# Designing a nanobody against the molybdopterin synthase sulfur carrier subunit

The chemical problem at this site is how to cover exposed hydrophobic side chains without stranding the polar groups around them. The target, a bacterial molybdopterin synthase sulfur carrier subunit, presents aromatic and aliphatic residues on its strands and C-terminal tail, bordered by amides, charges and open backbone. The binder is a nanobody of 113 residues, numbered sequentially along the chain rather than by an antibody scheme.

Target sequence: MKNKVLFFGILEDIVGSKELIISESNSSDELLKNIKKQYPELENKTFQIAVNQQIINTNTTLNDGDEIALLPPFAGG

Starting nanobody: DVQLVESGGGLVQPGGSLRLSCAASESISNLLELAWYRQGPGEQRELVAVIFGERIKQYADSVKGRFTISRDNAKNMVYLLMSNLRPEDTAVYYCNRYYGEPWGQGTQVTVSS

Folding the sequences together gives this model.
Amino acid sequence: MKNKVLFFGILEDIVGSKELIISESNSSDELLKNIKKQYPELENKTFQIAVNQQIINTNTTLNDGDEIALLPPFAGG
Amino acid sequence: DVQLVESGGGLVQPGGSLRLSCAASESISNLLELAWYRQGPGEQRELVAVIFGERIKQYADSVKGRFTISRDNAKNMVYLLMSNLRPEDTAVYYCNRYYGEPWGQGTQVTVSS
């Protein structure tokens, strides 16, 4: 199972790429855990996640080819 | 170096509608994070709406259900459709990249009887 993960804003800067391919994650929680393991700086960042262009609020099952986006927080500034 | 110019503001009565426009100096197809901000009298600038990529949209709680952000890559335009306007929506509205600088002049929206 492979999923394309897109990074927006400061998250792109931290990862050093607009996108990555992440393998072997069956859920959004597992995928986030995997990404934070590879990029520990993300542990101290707040962000939202979208699956196939829909923001999710709970752990969501992932299918092969699902597109995930990590979004900077909607914080007023 | 992309320049963004806001327009479409004006005086409107409560309950009214306006569409703000944001014209870019060059193609916005590669600008993946575009946003509208506003600054009311004596207030700090606040994020109102953001579009990530083509379709992922987020809004401040105060404008959810009333405002819609959109983009037209062919015309190099970003829009903010505002409906059911309230006096508290009175502000100078700015278009920018998410976390971007510099800021343009903005466009004034005044909601008053």

Every structure here, and every gain, loss or tie, is estimated by computation rather than measured.

In the starting model, the nanobody's L32, E33 and F52 gather around target F8, while its L47, V50, Q58 and A60 surround target F74. Between these patches, binder I56 lies against target Q53, I55 and L71. Mutations are always in the nanobody, and each variant is built on and compared with the working design, the best one so far.

## 1. V50I

V50I ranks about the same as the starting design. The CDR2 valine rests against target F74, and isoleucine offers similar branched, nonpolar chemistry with one more carbon. The variant cannot be placed reliably on the target, so we cannot tell whether that carbon finds anything to touch. Valine stays.

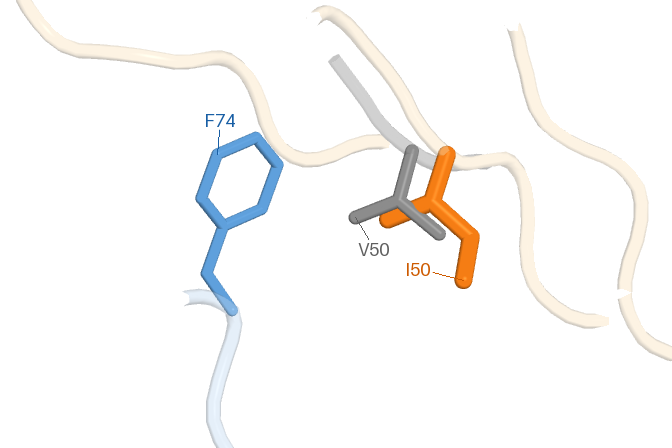
V50I beside target F74, with the old side chain in gray, the new one in orange and the target's residues in blue. Each close-up shows one of several predicted models, with close polar atoms joined by dashes; the text goes by what most predictions agree on, which may be fewer bonds.

## 2. E33Q/Y98F

The pair E33Q/Y98F leaves the ranking essentially unchanged. In CDR1, E33 touches target F8 and hydrogen-bonds to the backbone of G9, but sits near another acid, target E12. Glutamine keeps both contacts and removes the like charge. In CDR3, phenylalanine still meets target P72 but lacks the hydroxyl with which Y98 bonds to the P73 backbone. A small gain may cancel a small loss, or neither may matter much. Neither mutation is kept.

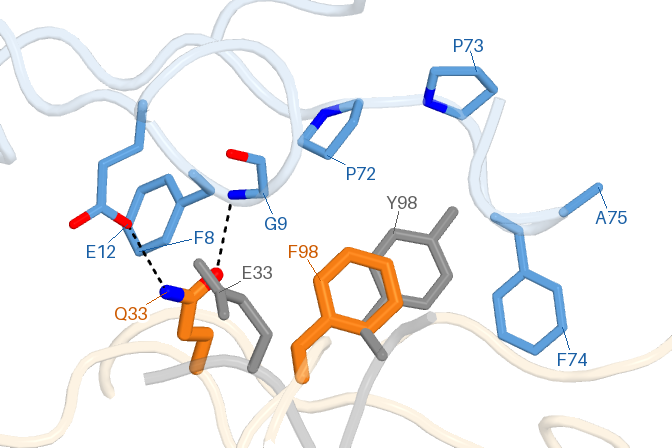
E33Q/Y98F with target F8, G9, E12 and the stretch from P72 to A75.

## 3. Y59G

With Y59G, the calculation shows no real preference. The CDR2 tyrosine only grazes target F74, which may be why a whole aromatic ring can go at no evident cost. The variant's binding geometry is uncertain, however, and the working design retains tyrosine.

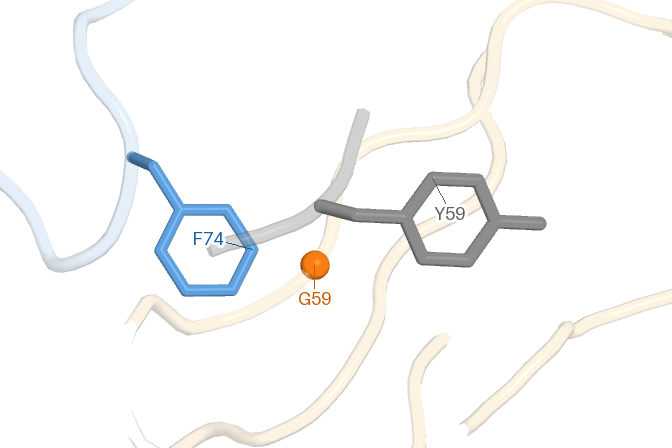
Y59G near target F74.

## 4. E33I

E33I ranks worse and is dropped. Isoleucine removes the charge near target E12, but its side chain cannot hydrogen-bond to the G9 backbone as glutamate and glutamine do. No dependable pose emerges, so the cause is an inference: this edge of the F8 patch may suit a long, polar-tipped side chain better than one that branches close to the backbone.

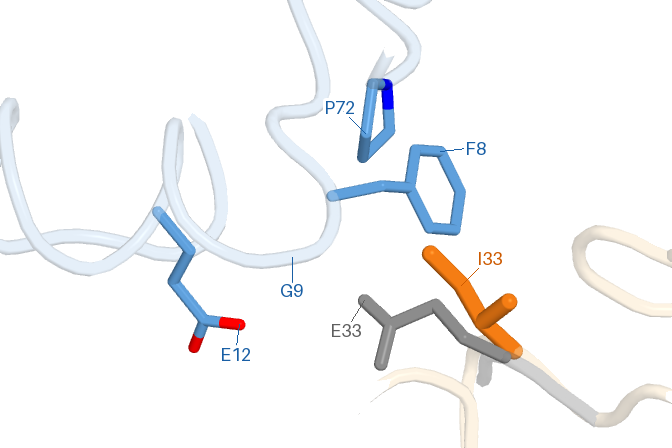
E33I, laid onto the earlier design's pose, with target F8, G9, E12 and P72.

## 5. Y98Q

Y98Q makes no appreciable difference to the rank. The tyrosine's packing against target P72 and its hydrogen bond to the P73 backbone give way to a glancing contact between glutamine and P72. Since both ring and hydroxyl can go, this CDR3 position seems to contribute little. The mutation is not adopted.

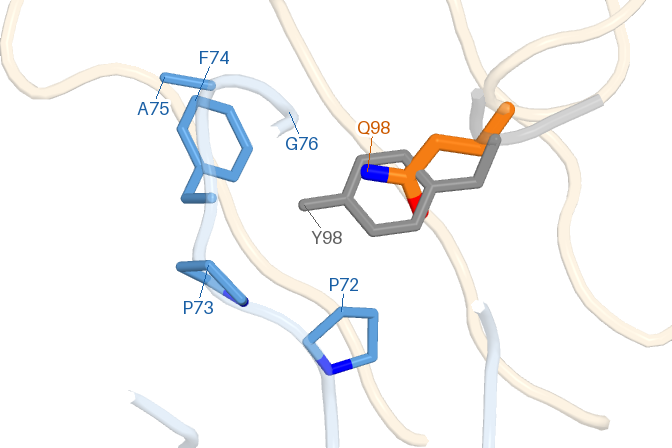
Y98Q alongside target residues P72 to G76.

## 6. L32R

L32R is strongly favored by the calculation and becomes the working design. Leucine offers only nonpolar contact with target F8. Arginine preserves that contact, extends along target K18, hydrogen-bonds to the backbone of F7 and forms a salt bridge with E12.

The gain probably reflects how well the two parts of arginine match this border. Its aliphatic stem can cover the aromatic ring, while its guanidinium reaches the polar groups beyond, including an acid that previously faced the binder's negative E33.

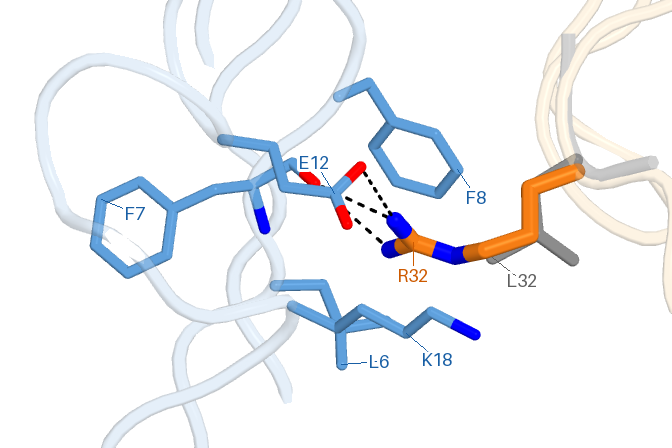
L32R with target L6, F7, F8, E12 and K18.

## 7. E33D/G53P

The calculation heavily disfavors E33D/G53P, and the variant is discarded. Aspartate keeps the negative charge of E33 but shortens its reach toward target F8 and G9. Proline replaces a CDR2 glycine that only brushes F8, and it restricts the backbone where glycine allows unusual angles. Either could disturb the fit, but with two mutations and no trustworthy model of the complex, the loss cannot be assigned.

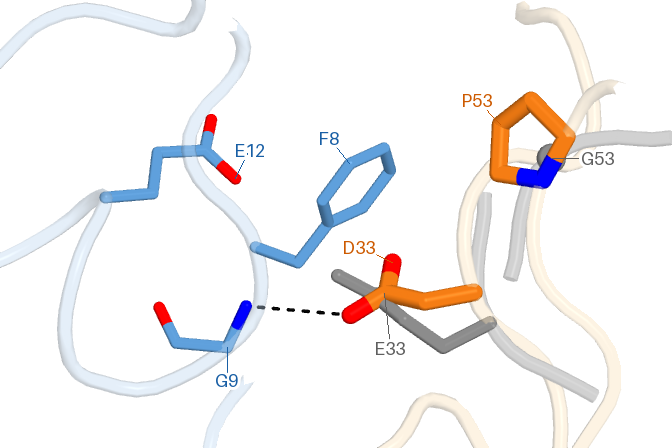
E33D/G53P near target F8, G9 and E12.

## 8. N30D/G53L

N30D/G53L ranks better, and both mutations join R32 in the working design. Binder position 30 makes no consistent contact with the target as either asparagine or aspartate. At position 53, leucine turns the glycine's marginal contact with target F8 into packing against L6, F8 and Q53. Filling that space is the likelier source of the gain, though the mutations are not tested separately.

The neighbors adjust too. Binder E54 gains a backbone hydrogen bond to target Q53, and binder R55 bonds to the backbone of target N52. Meanwhile, binder E33 loses its bond to G9, Q58 loses contact with target I55, and R32 comes near the positive charge of target K18. The G9 bond is evidently not essential to a better rank.

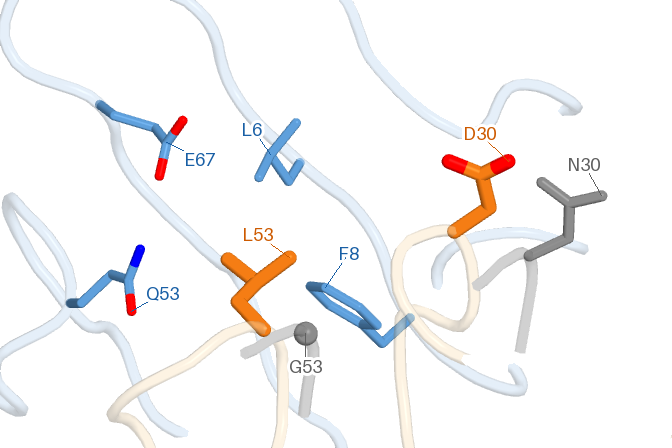
N30D/G53L, with target L6, F8, Q53 and E67 drawn.

## 9. I56V

I56V comes out about level with the working design. The CDR2 isoleucine now lies against target A50, Q53 and I55. Valine, one carbon shorter, keeps the Q53 and I55 contacts and gives up A50. That extra reach appears to be worth little, but trimming it brings no benefit, so isoleucine remains.

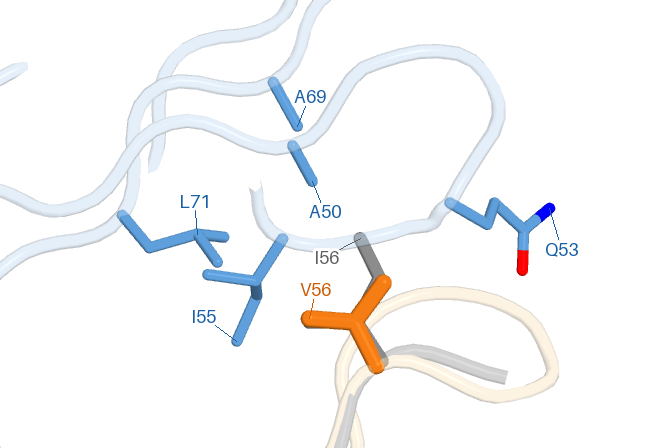
I56V among target A50, Q53, I55, A69 and L71.

## 10. R55S

For R55S, the ranking again holds steady. The binder's arginine bonds to the backbone of target N52 and lies against Q53, to which its own backbone is also hydrogen-bonded. Serine loses the N52 bond and the packing, but keeps the backbone bond and adds a side-chain bond to Q53. The main chain may matter more here than length or charge. Arginine is retained.

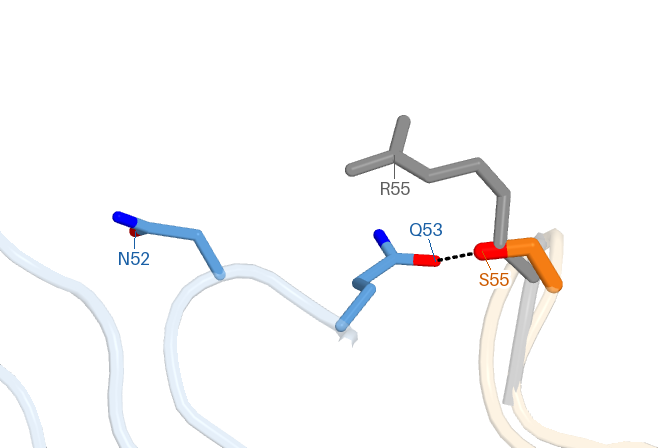
R55S next to target N52 and Q53.

## 11. R32Q/F52S

R32Q/F52S ranks far worse and is set aside. Glutamine still touches target F8, but loses the arginine's salt bridge to E12, its packing against K18 and its hydrogen bonds to the F7 and K18 backbones. Serine at binder position 52 removes a ring that covers target F8 and L71, leaving only a faint contact with L71. Polar anchoring and hydrophobic cover disappear together, and this variant cannot tell us which costs more.

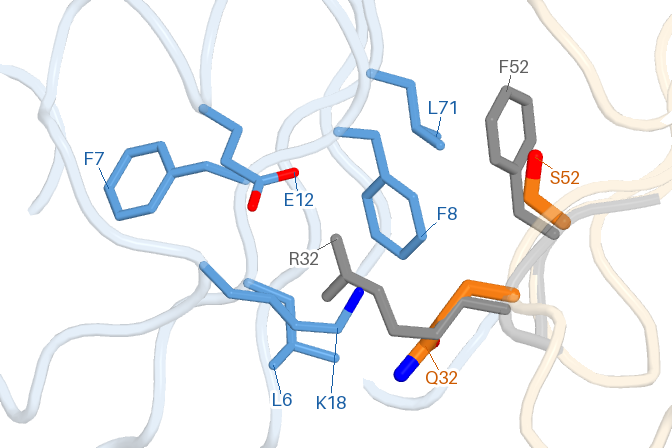
R32Q/F52S with target L6, F7, F8, E12, K18 and L71.

## 12. I56Y/Y59P

I56Y/Y59P is also disfavored by a wide margin. Taken alone, the new tyrosine looks well connected: it keeps target A50 and Q53, trades I55 for A69 and L71, and hydrogen-bonds to E67. Proline at 59 remains as peripheral to target F74 as the residue it replaces.

Elsewhere, binder E33 regains its bond to G9 and R32 moves clear of the K18 charge, but L53 loses contact with target L6 and Q53. The bulky ring may displace that leucine, or proline may distort the strand following the CDR2 turn. Added contacts at one residue do not guarantee a better interface, and neither mutation is carried forward.

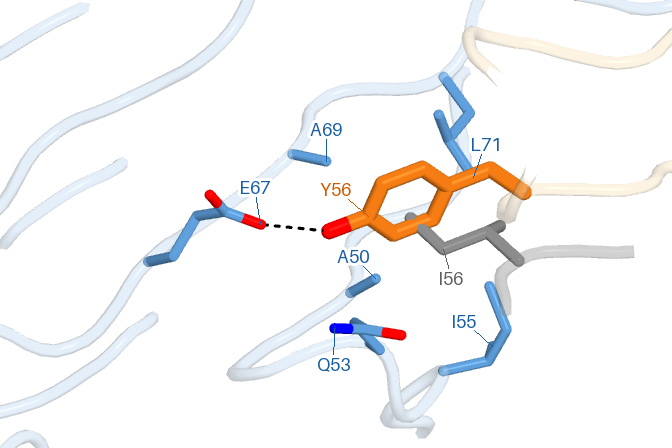
I56Y among target A50, Q53, I55, E67, A69 and L71.

## 13. F52I

F52I ranks better and enters the working design. Isoleucine meets the same target residues as phenylalanine, F8 and L71. Nearby, binder R32 is no longer close to the charge of target K18, and binder I56 loses contact with target I55. These shifts do not clearly explain the gain. A compact aliphatic side chain may simply fit the patch more comfortably than a rigid ring.

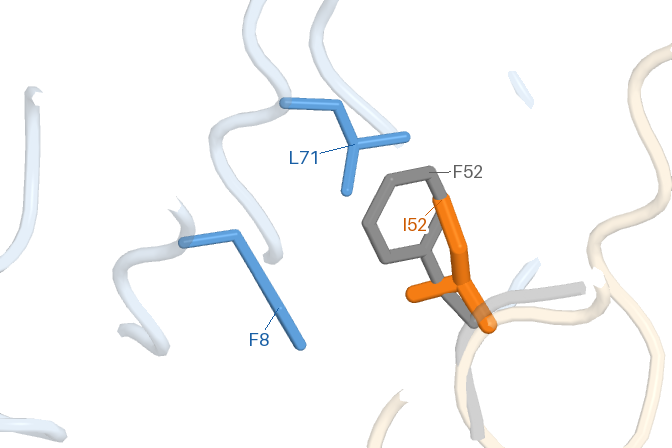
F52I against target F8 and L71.

## 14. R32H/R55H

With R32H/R55H the rank falls sharply, so both arginines stay. Histidine at 32, shorter and mostly uncharged, only skims target F8 and loses the interactions with F7, E12 and K18. Histidine at 55 keeps the packing and backbone bond with target Q53 but loses the bond to N52. Binder I56 and Q58 regain contact with target I55, without rescuing the result.

Because R55S gives up the same N52 bond without penalty, position 32 is the more probable cause, although the paired mutation leaves this unproven.

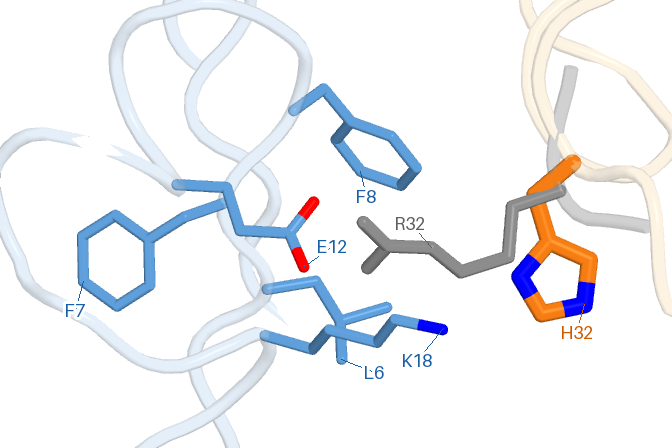
R32H with target L6, F7, F8, E12 and K18.

## 15. Y98D

Y98D is neither favored nor disfavored to any clear degree. In the working design, the tyrosine now hydrogen-bonds to the backbone of target A75. Aspartate makes no persistent contact, and binder R32 again approaches the charge of target K18. As with phenylalanine and glutamine, the substitution suggests that little depends on position 98. Tyrosine is left in place.

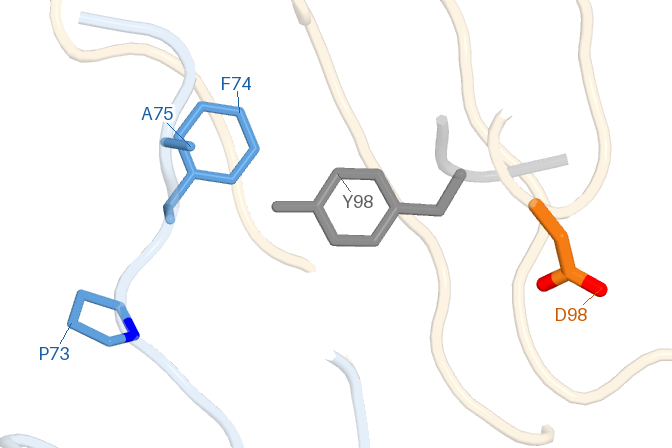
Y98D near target P73, F74 and A75.

## 16. I52T

I52T ranks much worse and is not kept. Threonine shares isoleucine's branching, but it is smaller and would bring a hydroxyl to the nonpolar surface of target F8 and L71. The model does not settle on a reliable pose. Still, the result fits a need for hydrophobic bulk, which phenylalanine and isoleucine supply and threonine and serine lack.

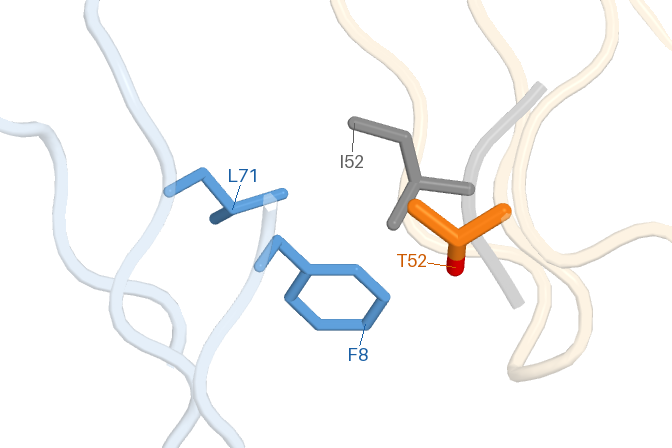
I52T beside target F8 and L71.

## The resulting design

The best design carries N30D/L32R/F52I/G53L. It ranks far better than the starting nanobody, and its interface is predicted with confidence.

Final sequence: DVQLVESGGGLVQPGGSLRLSCAASESISDLRELAWYRQGPGEQRELVAVIILERIKQYADSVKGRFTISRDNAKNMVYLLMSNLRPEDTAVYYCNRYYGEPWGQGTQVTVSS

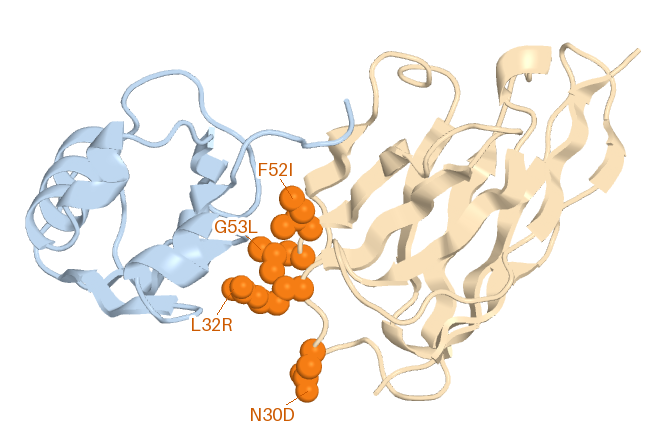
The whole final complex, with the target in pale blue, the nanobody in pale orange and the side chains that differ from the start as orange spheres.

## What this target wants from a binder

The predictions favor hydrophobic cover around target F8, with a charged anchor at its edge. At binder position 32 they prefer arginine, long enough to lie across F8 and reach E12 and nearby backbone. At 52 they prefer a substantial nonpolar side chain against F8 and L71, with isoleucine ahead of phenylalanine. Leucine at 53 extends the cover to target L6 and Q53, though its benefit is seen only together with N30D.

The rest of the modelled interface comes from the backbone of binder residues 54 and 55 bonding to target Q53, a modest aliphatic residue at 56, and L47, V50, Q58 and A60 around target F74, with Q58 also bonding to target Q48. That F74 patch is only lightly explored. Position 55 accepts serine, and 98 tolerates quite different side chains.

The calculations argue against small polar residues at 52 and isoleucine at 33. More tentatively, since these mutations come in pairs, they discourage replacing R32 with a shorter neutral residue, shortening E33, crowding position 56 with a ring, or introducing proline at 53 or 59.